# Designing a nanobody against a DUF4878 protein

The target is a DUF4878 domain-containing protein from Prevotellaceae.

Target sequence: MRKLLYFPVLILALACTSAPDAGELAAVAAKGCYDLLIEGKYDDYVAGRYTPDSIPDSYREQLVTNAKMFAGQQQDEHRGIKEVRIVNAKADTARHTAQVFLVFSYGDSTSEEVMVPMVEHRGVWKMK

Starting nanobody, numbered sequentially along the chain: QVQLVETGGGLVQPGGSLRLSCTASGFTFRFYYMNWVRQAPGKGLEWLSSISPAGAFITYADSVKGRFTISRDNAKNTLYLQMNSLQPDDTAVYFCAREDNLYKDISFDYWGQGTQVTVSS

Folding the sequences together gives this model.
Amino acid sequence: MRKLLYFPVLILALACTSAPDAGELAAVAAKGCYDLLIEGKYDDYVAGRYTPDSIPDSYREQLVTNAKMFAGQQQDEHRGIKEVRIVNAKADTARHTAQVFLVFSYGDSTSEEVMVPMVEHRGVWKMK
Amino acid sequence: QVQLVETGGGLVQPGGSLRLSCTASGFTFRFYYMNWVRQAPGKGLEWLSSISPAGAFITYADSVKGRFTISRDNAKNTLYLQMNSLQPDDTAVYFCAREDNLYKDISFDYWGQGTQVTVSS
């Protein structure tokens, strides 16, 4: 009596799609990082910034403190950042960098265009 | 044309304070990392501090951490360096420098003329 134990391995080796646009990936990363800042998730915001692979806890605490101070300043000057939207992005794939343009919408009903320099480090876009 | 103009240097006694200013023109100041760099007599350039375009990310060299404070006012296109507890080895020409946003490594594409700081009794 013969048993059939073969499952066809569906290898989805589909390299026929182009990689997502580097500028779009950088822009999503930059917006996501500032959304974390708006939500008060300062540790996660700092994780989205480009730092050495390993940093001391005291240095990380300084970066978190700086993020809180920045958020406090935006609250005092503009009644806080309420929304972040992507306007444009320009990637330089040879340099592993990008320029992301965001609009901050403030609680005082004003807005500001901000450019966020981005670097790609080990396949991940981080705010420089 | 891109211009960076430093002011506020001078002669100060040890332990004193100075505030440097750098006024920017000819580019969209709020889009750039800005930096302070100094050059002591007979020495190479020493990077001191960096501030991100929105001001959300600030770093310092160990030599000035705790004594110097970088800040910016994007409405006035002005970069600042508050220097406290100055010592004779802080004597140098102080430059503000614009960071080229197209490089992964730190690269400065425009510099001011510098302002002299002399710390001497």
């Amino acid at each position: 009596m013969r048993k059939l134990l073969y499952f066809p391995v569906l290898i989805l080796a589909l390299a026929c799609t182009s990689a997502p646009d580097a500028g779009e990936l950088a822009a999503v990363a930059a917006k996501g990082c500032y959304d974390l800042l708006i939500e008060g998730k300062y540790d996660d915001y700092v994780a989205g910034r480009y730092t050495p692979d390993s940093i001391p806890d005291s240095y990380r605490e300084q970066l978190v403190t700086n993020a809180k101070m920045f958020a406090g300043q935006q609250q005092d000057e503009h009644r806080g950042i309420k929304e972040v939207r992507i306007v444009n992005a320009k990637a330089d794939t040879a340099r592993h960098t990008a320029q992301v343009f965001l609009v901050f919408s403030y609680g005082d009903s004003t807005s500001e265009e901000v450019m966020v320099p981005m670097v790609e480090h080990r396949g991940v876009w981080k705010m420089k | 044309q891109v211009q960076l103009v430093e002011t506020g240097g001078g002669l100060v006694q040890p332990g004193g304070s100075l505030r440097l200013s750098c006024t920017a023109s000819g580019f969209t100041f709020r889009f750039y990392y800005m930096n302070w760099v100094r050059q002591a007599p007979g020495k190479g350039l020493e990077w001191l501090s960096s501030i991100s375009p929105a001001g959300a990310f600030i770093t310092y060299a160990d030599s000035v951490k705790g004594r110097f404070t970088i800040s910016r006012d994007n409405a006035k296109n002005t970069l600042y360096l508050q220097m406290n507890s100055l010592q004779p080895d802080d004597t140098a020409v102080y430059f503000c420098a614009r960071e080229d946003n197209l490089y992964k490594d730190i690269s400065f594409d425009y510099w001011g003329q510098g302002t002299q700081v002399t710390v001497s009794s």

All structures and binding outcomes here are computed predictions, not measurements.

## Trial 1

Is L102->Y, in CDR3, expected to increase the binder's affinity for the target? No; little change is expected. Tyrosine brings an aromatic ring and a hydroxyl in place of leucine's branched hydrocarbon, but neither design can be reliably placed on the target, so there are no contacts to compare. The starting nanobody remains the template, meaning the best design so far, on which each trial builds.

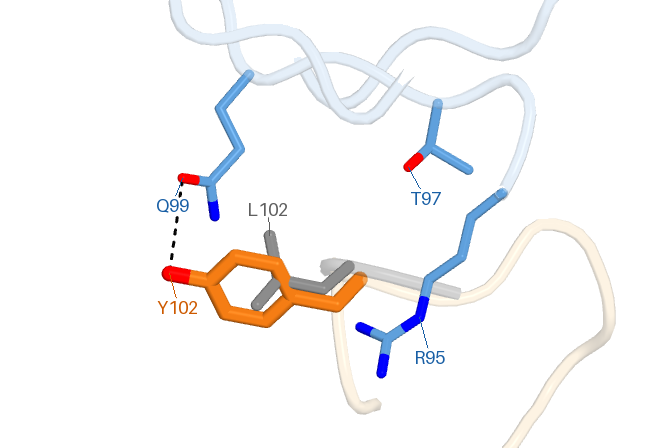
L102->Y near target R95, T97 and Q99, with the old side chain gray, the new one orange and target residues blue. Dashes in these pictures mark polar contacts in a single prediction; the text counts only contacts that most of the models share.

## Trial 2

Would R30->S/Y33->I, in CDR1, hurt how the binder sticks to the target? Yes, it is predicted to hurt. The pair removes a positive charge and an aromatic ring. With the binding geometry uncertain both before and after, contacts cannot explain the decline, and neither substitution can be singled out. Both are dropped.

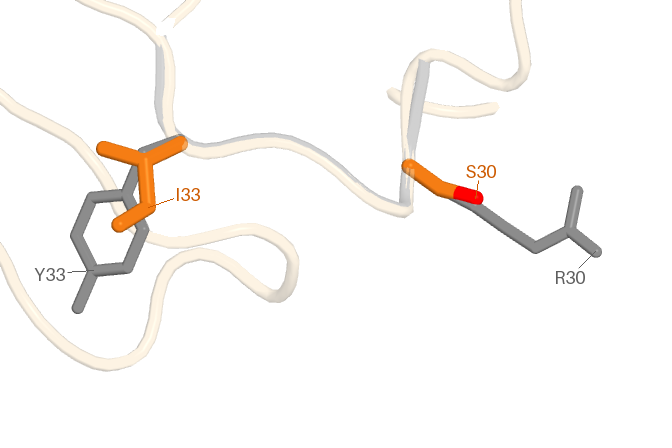
R30->S/Y33->I, with the old binder laid onto the new pose.

## Trial 3

Does K104->F, in CDR3, favour binding or disfavour it? It strongly favours predicted binding. The nanobody now takes a definite position, with its F104 against target Y50, in a loop, and V119, in a strand. A nonpolar ring probably suits this aromatic and aliphatic patch better than a flexible, charged lysine does. This variant becomes the template.

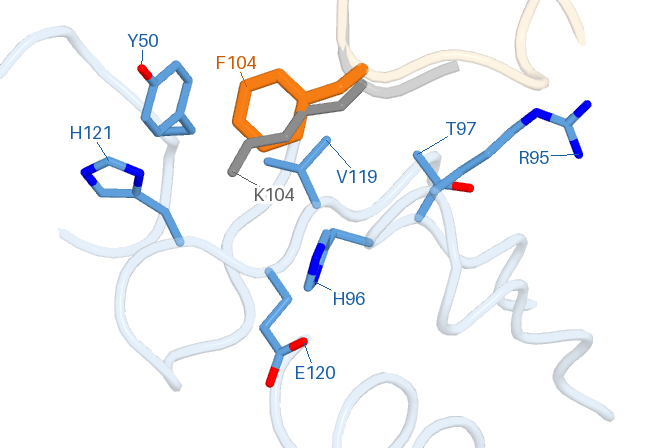
K104->F among target Y50, H96, V119 and H121.

## Trial 4

Does F104->S make a better binder, a worse one or an equivalent one? A worse one is predicted. Serine gives up the ring's packing against target Y50 and V119 and only grazes target R95, T97, V119 and K128. It seems too small and polar to cover the patch. Elsewhere, binder R30 loses its salt bridge with target E113. The template keeps F104.

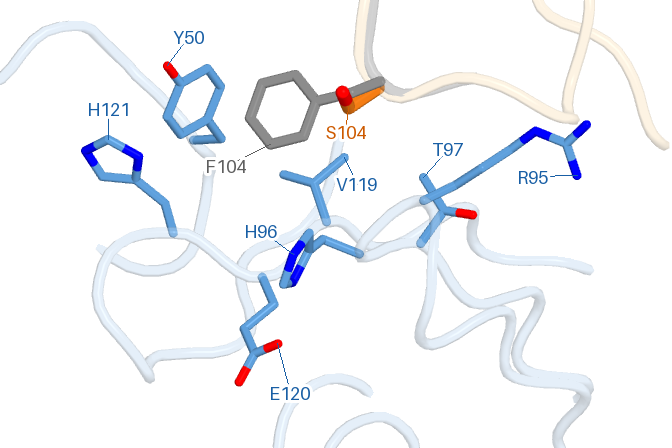
F104->S with target Y50, R95, T97 and V119.

## Trial 5

Which binds more strongly, the CDR1 variant Y33->L or the template? The template is predicted to, by a wide margin. Binder Y33 rests against target P117 and K128 and hydrogen-bonds to target R49 and the K128 backbone. With leucine, no dependable complex emerges. Leucine has neither a flat ring nor a hydroxyl, and either loss could matter, so Y33 stays.

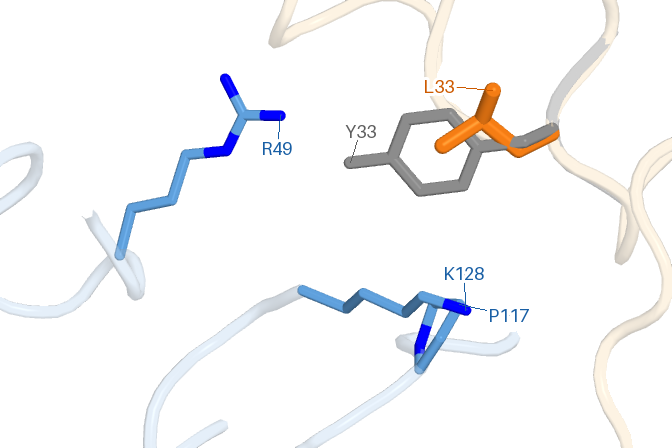
Y33->L laid onto the template's pose, beside target R49, P117 and K128.

## Trial 6

Is A56->W/F104->Q expected to increase affinity? No; a large decrease is expected. In the template, A56 of CDR2 touches F70 on a target helix, while binder F104 covers target Y50 and V119. The variant has no settled placement. Tryptophan may crowd the helix, and polar glutamine may replace the ring poorly, but this trial cannot separate the two. Neither is kept.

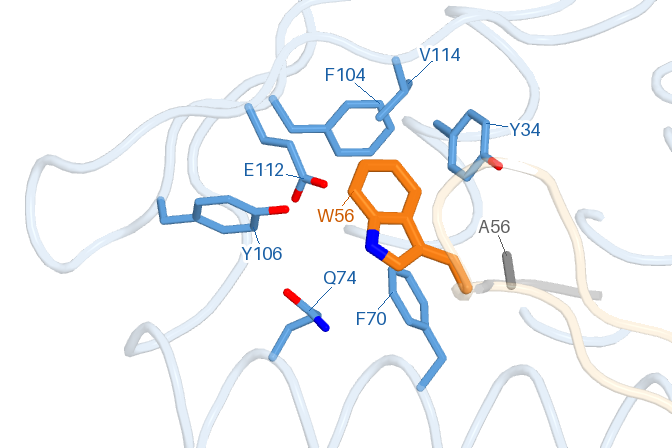
A56->W near target Y34, F70, Q74 and V114.

## Trial 7

Would F104->H weaken the binder's hold? Yes, it is predicted to. Histidine still lies against target Y50 and V119, although binder Y33 loses its hydrogen bond to target R49. Reaching the same neighbours is apparently not enough: phenylalanine's larger, less polar ring probably gains more from burial here. The template is unchanged.

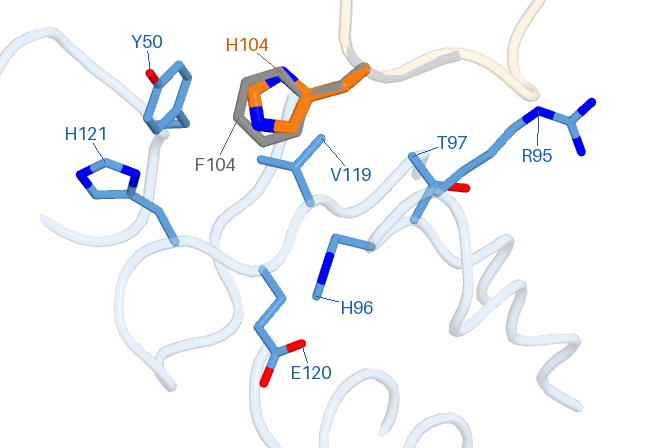
F104->H beside target Y50, H96 and V119.

## Trial 8

Does D100->A/F104->D, in CDR3, favour binding or disfavour it? It heavily disfavours modelled binding, leaving the nanobody's position uncertain. Binder D100 only brushes target K128 in the template, whereas binder F104 sits against target Y50 and V119. A carboxylate on that largely nonpolar patch is a plausible cause, though removing an acid near the lysine may contribute. Both substitutions are discarded.

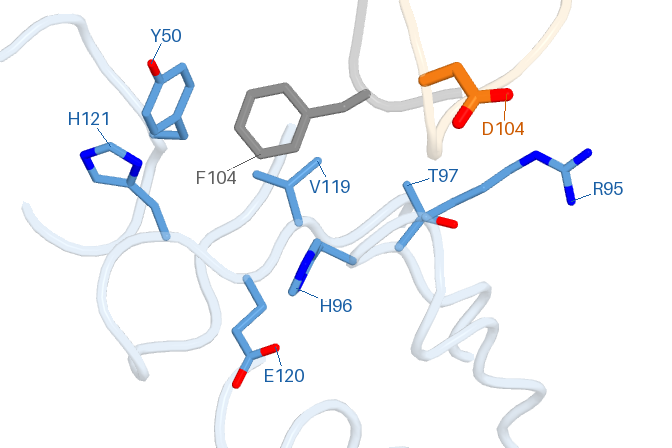
F104->D laid onto the template's pose, near target Y50, R95 and V119.

## Trial 9

Is the binder better, worse or equivalent with P53->F, in CDR2? It is predicted to be worse. The proline meets target P117; phenylalanine instead reaches target Y34, V114 and V116, and binder F31 also picks up V114. However, the salt bridge from binder R30 to target E113 disappears, as does the hydrogen bond from binder Y33 to target R49. The new packing may not repay the loss of proline's compact fit and backbone rigidity. P53 stays.

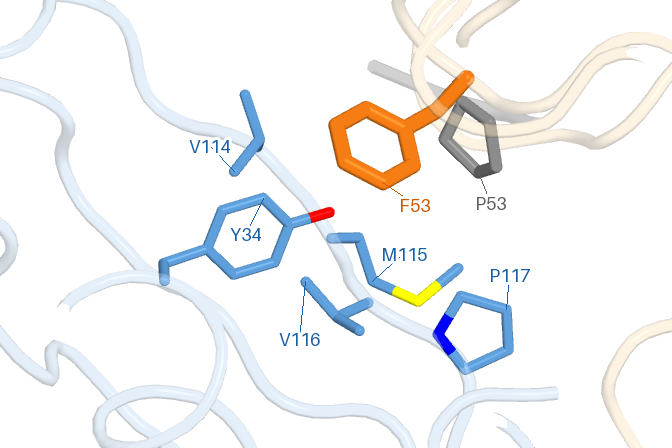
P53->F with target Y34, V114, V116 and P117.

## Trial 10

Which holds the target more strongly, the CDR2 variant F57->Y or the template? The template appears far stronger in the prediction. Binder F57 nestles against target Y45, R49 and M127, while the variant cannot be placed with confidence. Only a hydroxyl is added, which suggests that the ring's tip has no room or no polar partner for it. F57 is retained.

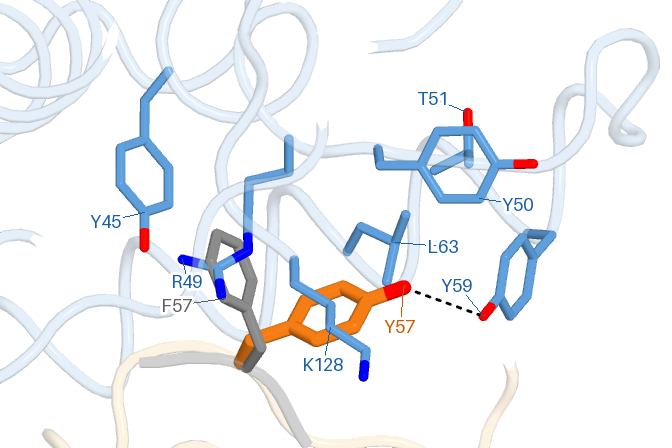
F57->Y among target Y45, R49, Y59 and L63.

## Trial 11

Is A54->V/A56->Y, in CDR2, expected to increase affinity? Yes, a large increase is expected. Both alanines touch target F70 in the template. Now V54 meets the target's own F104 and V114, while Y56 spreads across target Y34, L37, Y45, F70, A71 and I81. Binder F57, I58 and T59 gain contacts with target V46, N66 and L63, respectively.

Burying more nonpolar surface probably drives the gain, though neither substitution can be credited alone. Binder R30 loses its salt bridge to target E113, and binder Y33 its hydrogen bond to target R49, so those links appear dispensable. This variant becomes the template.

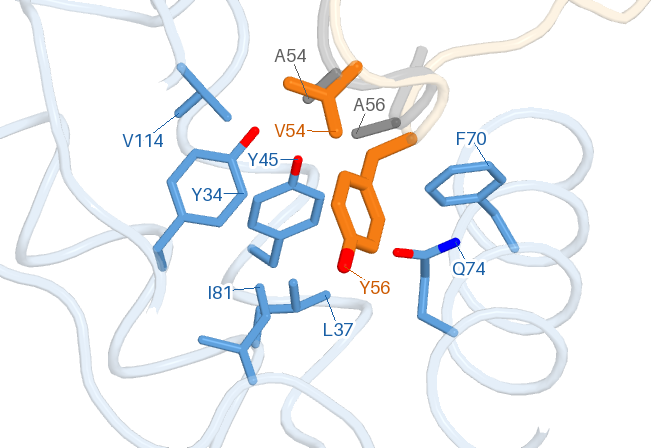
A54->V/A56->Y with target Y34, L37, Y45, F70, I81 and V114.

## Trial 12

Would Y56->F/D100->G hurt binding? Yes, it is predicted to hurt badly. In the template, Y56 sits among target Y34, Y45, F70 and their neighbours, and the D100 backbone hydrogen-bonds to target K128. The variant yields no trustworthy arrangement. Glycine may loosen CDR3, or the tyrosine hydroxyl may matter; the paired change leaves this open. The template stands.

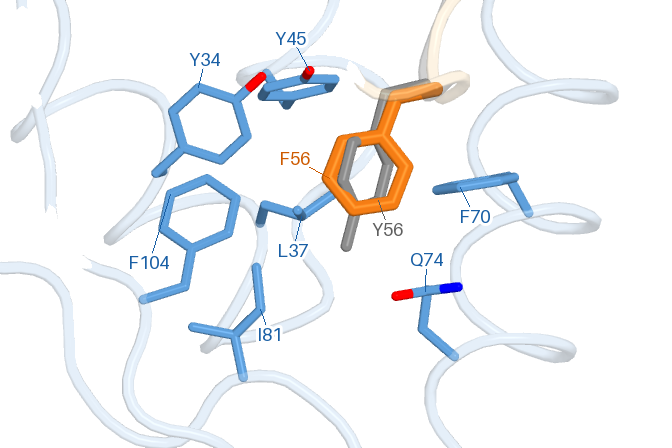
Y56->F laid onto the template's pose, among target Y34, L37, Y45 and F70.

## Trial 13

Does Y56->W favour binding or disfavour it? The prediction is that it sharply disfavours it. Tyrosine's broad contact with the target's helical Y34, L37, Y45 and F70 gives way to an ill-defined complex. Tryptophan's fused rings are probably too bulky or awkwardly shaped for this space, despite their nonpolar character. The substitution is dropped.

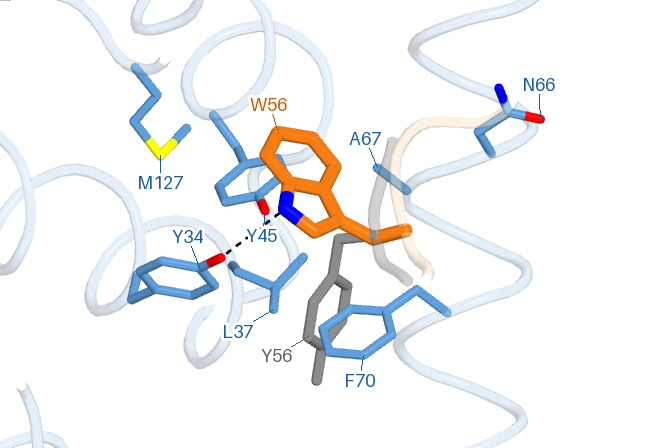
Y56->W near target Y34, Y45, N66, A67 and F70.

## Trial 14

Does F57->D give a better, worse or equivalent binder? A far worse one is predicted. Binder F57 lies against target Y45, V46, R49 and M127, and with aspartate the binding mode becomes unclear. An acid might seem a natural partner for the arginine, but this result and the tyrosine variant both suggest that the site prefers a wholly nonpolar ring. F57 stays.

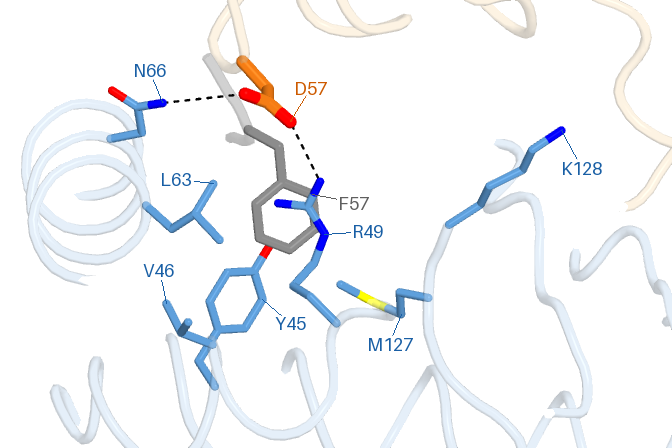
F57->D beside target Y45, V46, R49 and M127.

## Trial 15

Which binds more tightly, the CDR3 variant D105->Y or the template? The template is computed to be much tighter. Binder D105 makes only glancing contact with target K128, yet with tyrosine the nanobody has no reliable placement. So slight a contact does not explain the drop; charge or loop shape may be involved. D105 is kept.

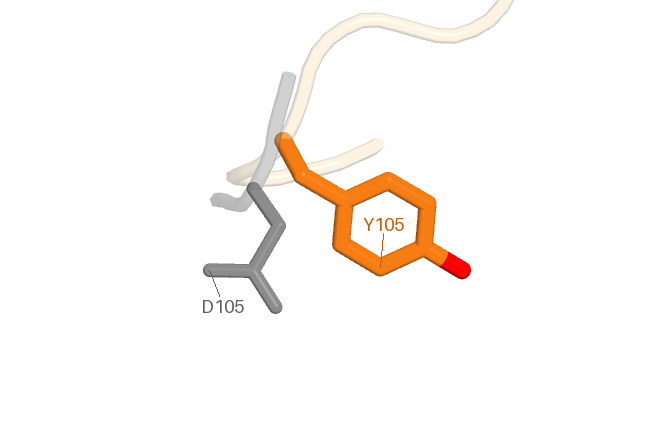
A close-up of D105->Y.

## Trial 16

Is Y56->I expected to increase affinity? Yes, an increase is expected. Isoleucine keeps contact with target Y45 and F70, trades target Y34, L37, A71 and I81 for N66 and A67, and hydrogen-bonds through its backbone to N66.

The neighbours adjust too. Binder F31 gains target E113 and V114, and binder F57 exchanges target V46 for L63. Binder V54 leaves target V114, and binder I58 loses its backbone hydrogen bond to target N66. A compact, branched side chain may seat CDR2 better against the helix, even with less reach than tyrosine. The substitution is carried forward.

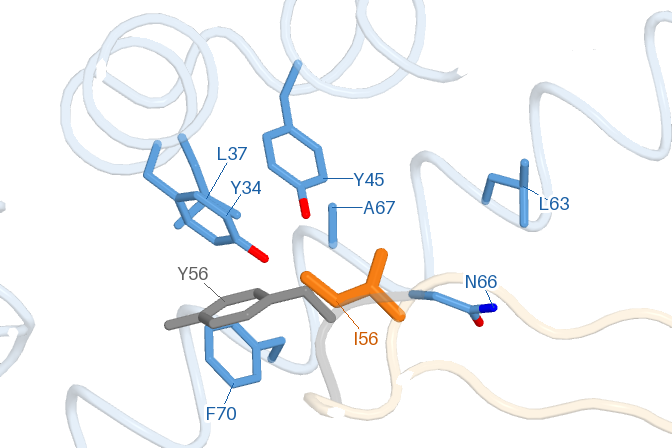
Y56->I with target Y45, L63, N66, A67 and F70.

## The resulting design

The best design overall comes from trial 16. It differs from the start by A54->V/A56->I/K104->F and is predicted to bind far better, with a confidently modelled interface.

Final sequence: QVQLVETGGGLVQPGGSLRLSCTASGFTFRFYYMNWVRQAPGKGLEWLSSISPVGIFITYADSVKGRFTISRDNAKNTLYLQMNSLQPDDTAVYFCAREDNLYFDISFDYWGQGTQVTVSS

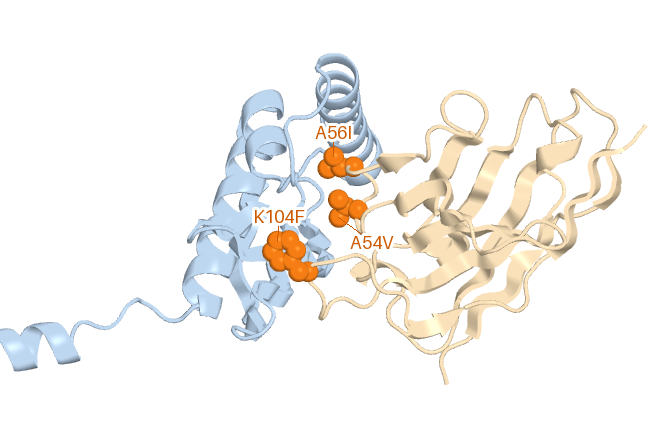
The whole final complex, with the target pale blue, the binder pale orange and side chains that differ from the start as orange spheres.

## What this target wants from a binder

The predictions favour well-fitted nonpolar side chains at two sites. In CDR3, phenylalanine at 104 covers target Y50, H96 and V119. In CDR2, isoleucine at 56 meets target Y45, N66, A67 and F70, and phenylalanine at 57 meets target Y45, R49, L63 and M127. Valine at 54 also touches target F70, though it is never tested alone.

They also favour keeping tyrosine at 33 and proline at 53 against target P117, and aspartate at 105, whose role is unclear. Other modelled contacts go untested, including binder F31 against the target's strands and a salt bridge from binder E99 to target K128.

The predictions argue against small, polar or charged residues at binder position 104, a hydroxyl or an acid at 57, tryptophan at 56, phenylalanine at 53, leucine at 33 and tyrosine at 105. On this surface, they favour matching shape and polarity over simply adding bulk or contacts.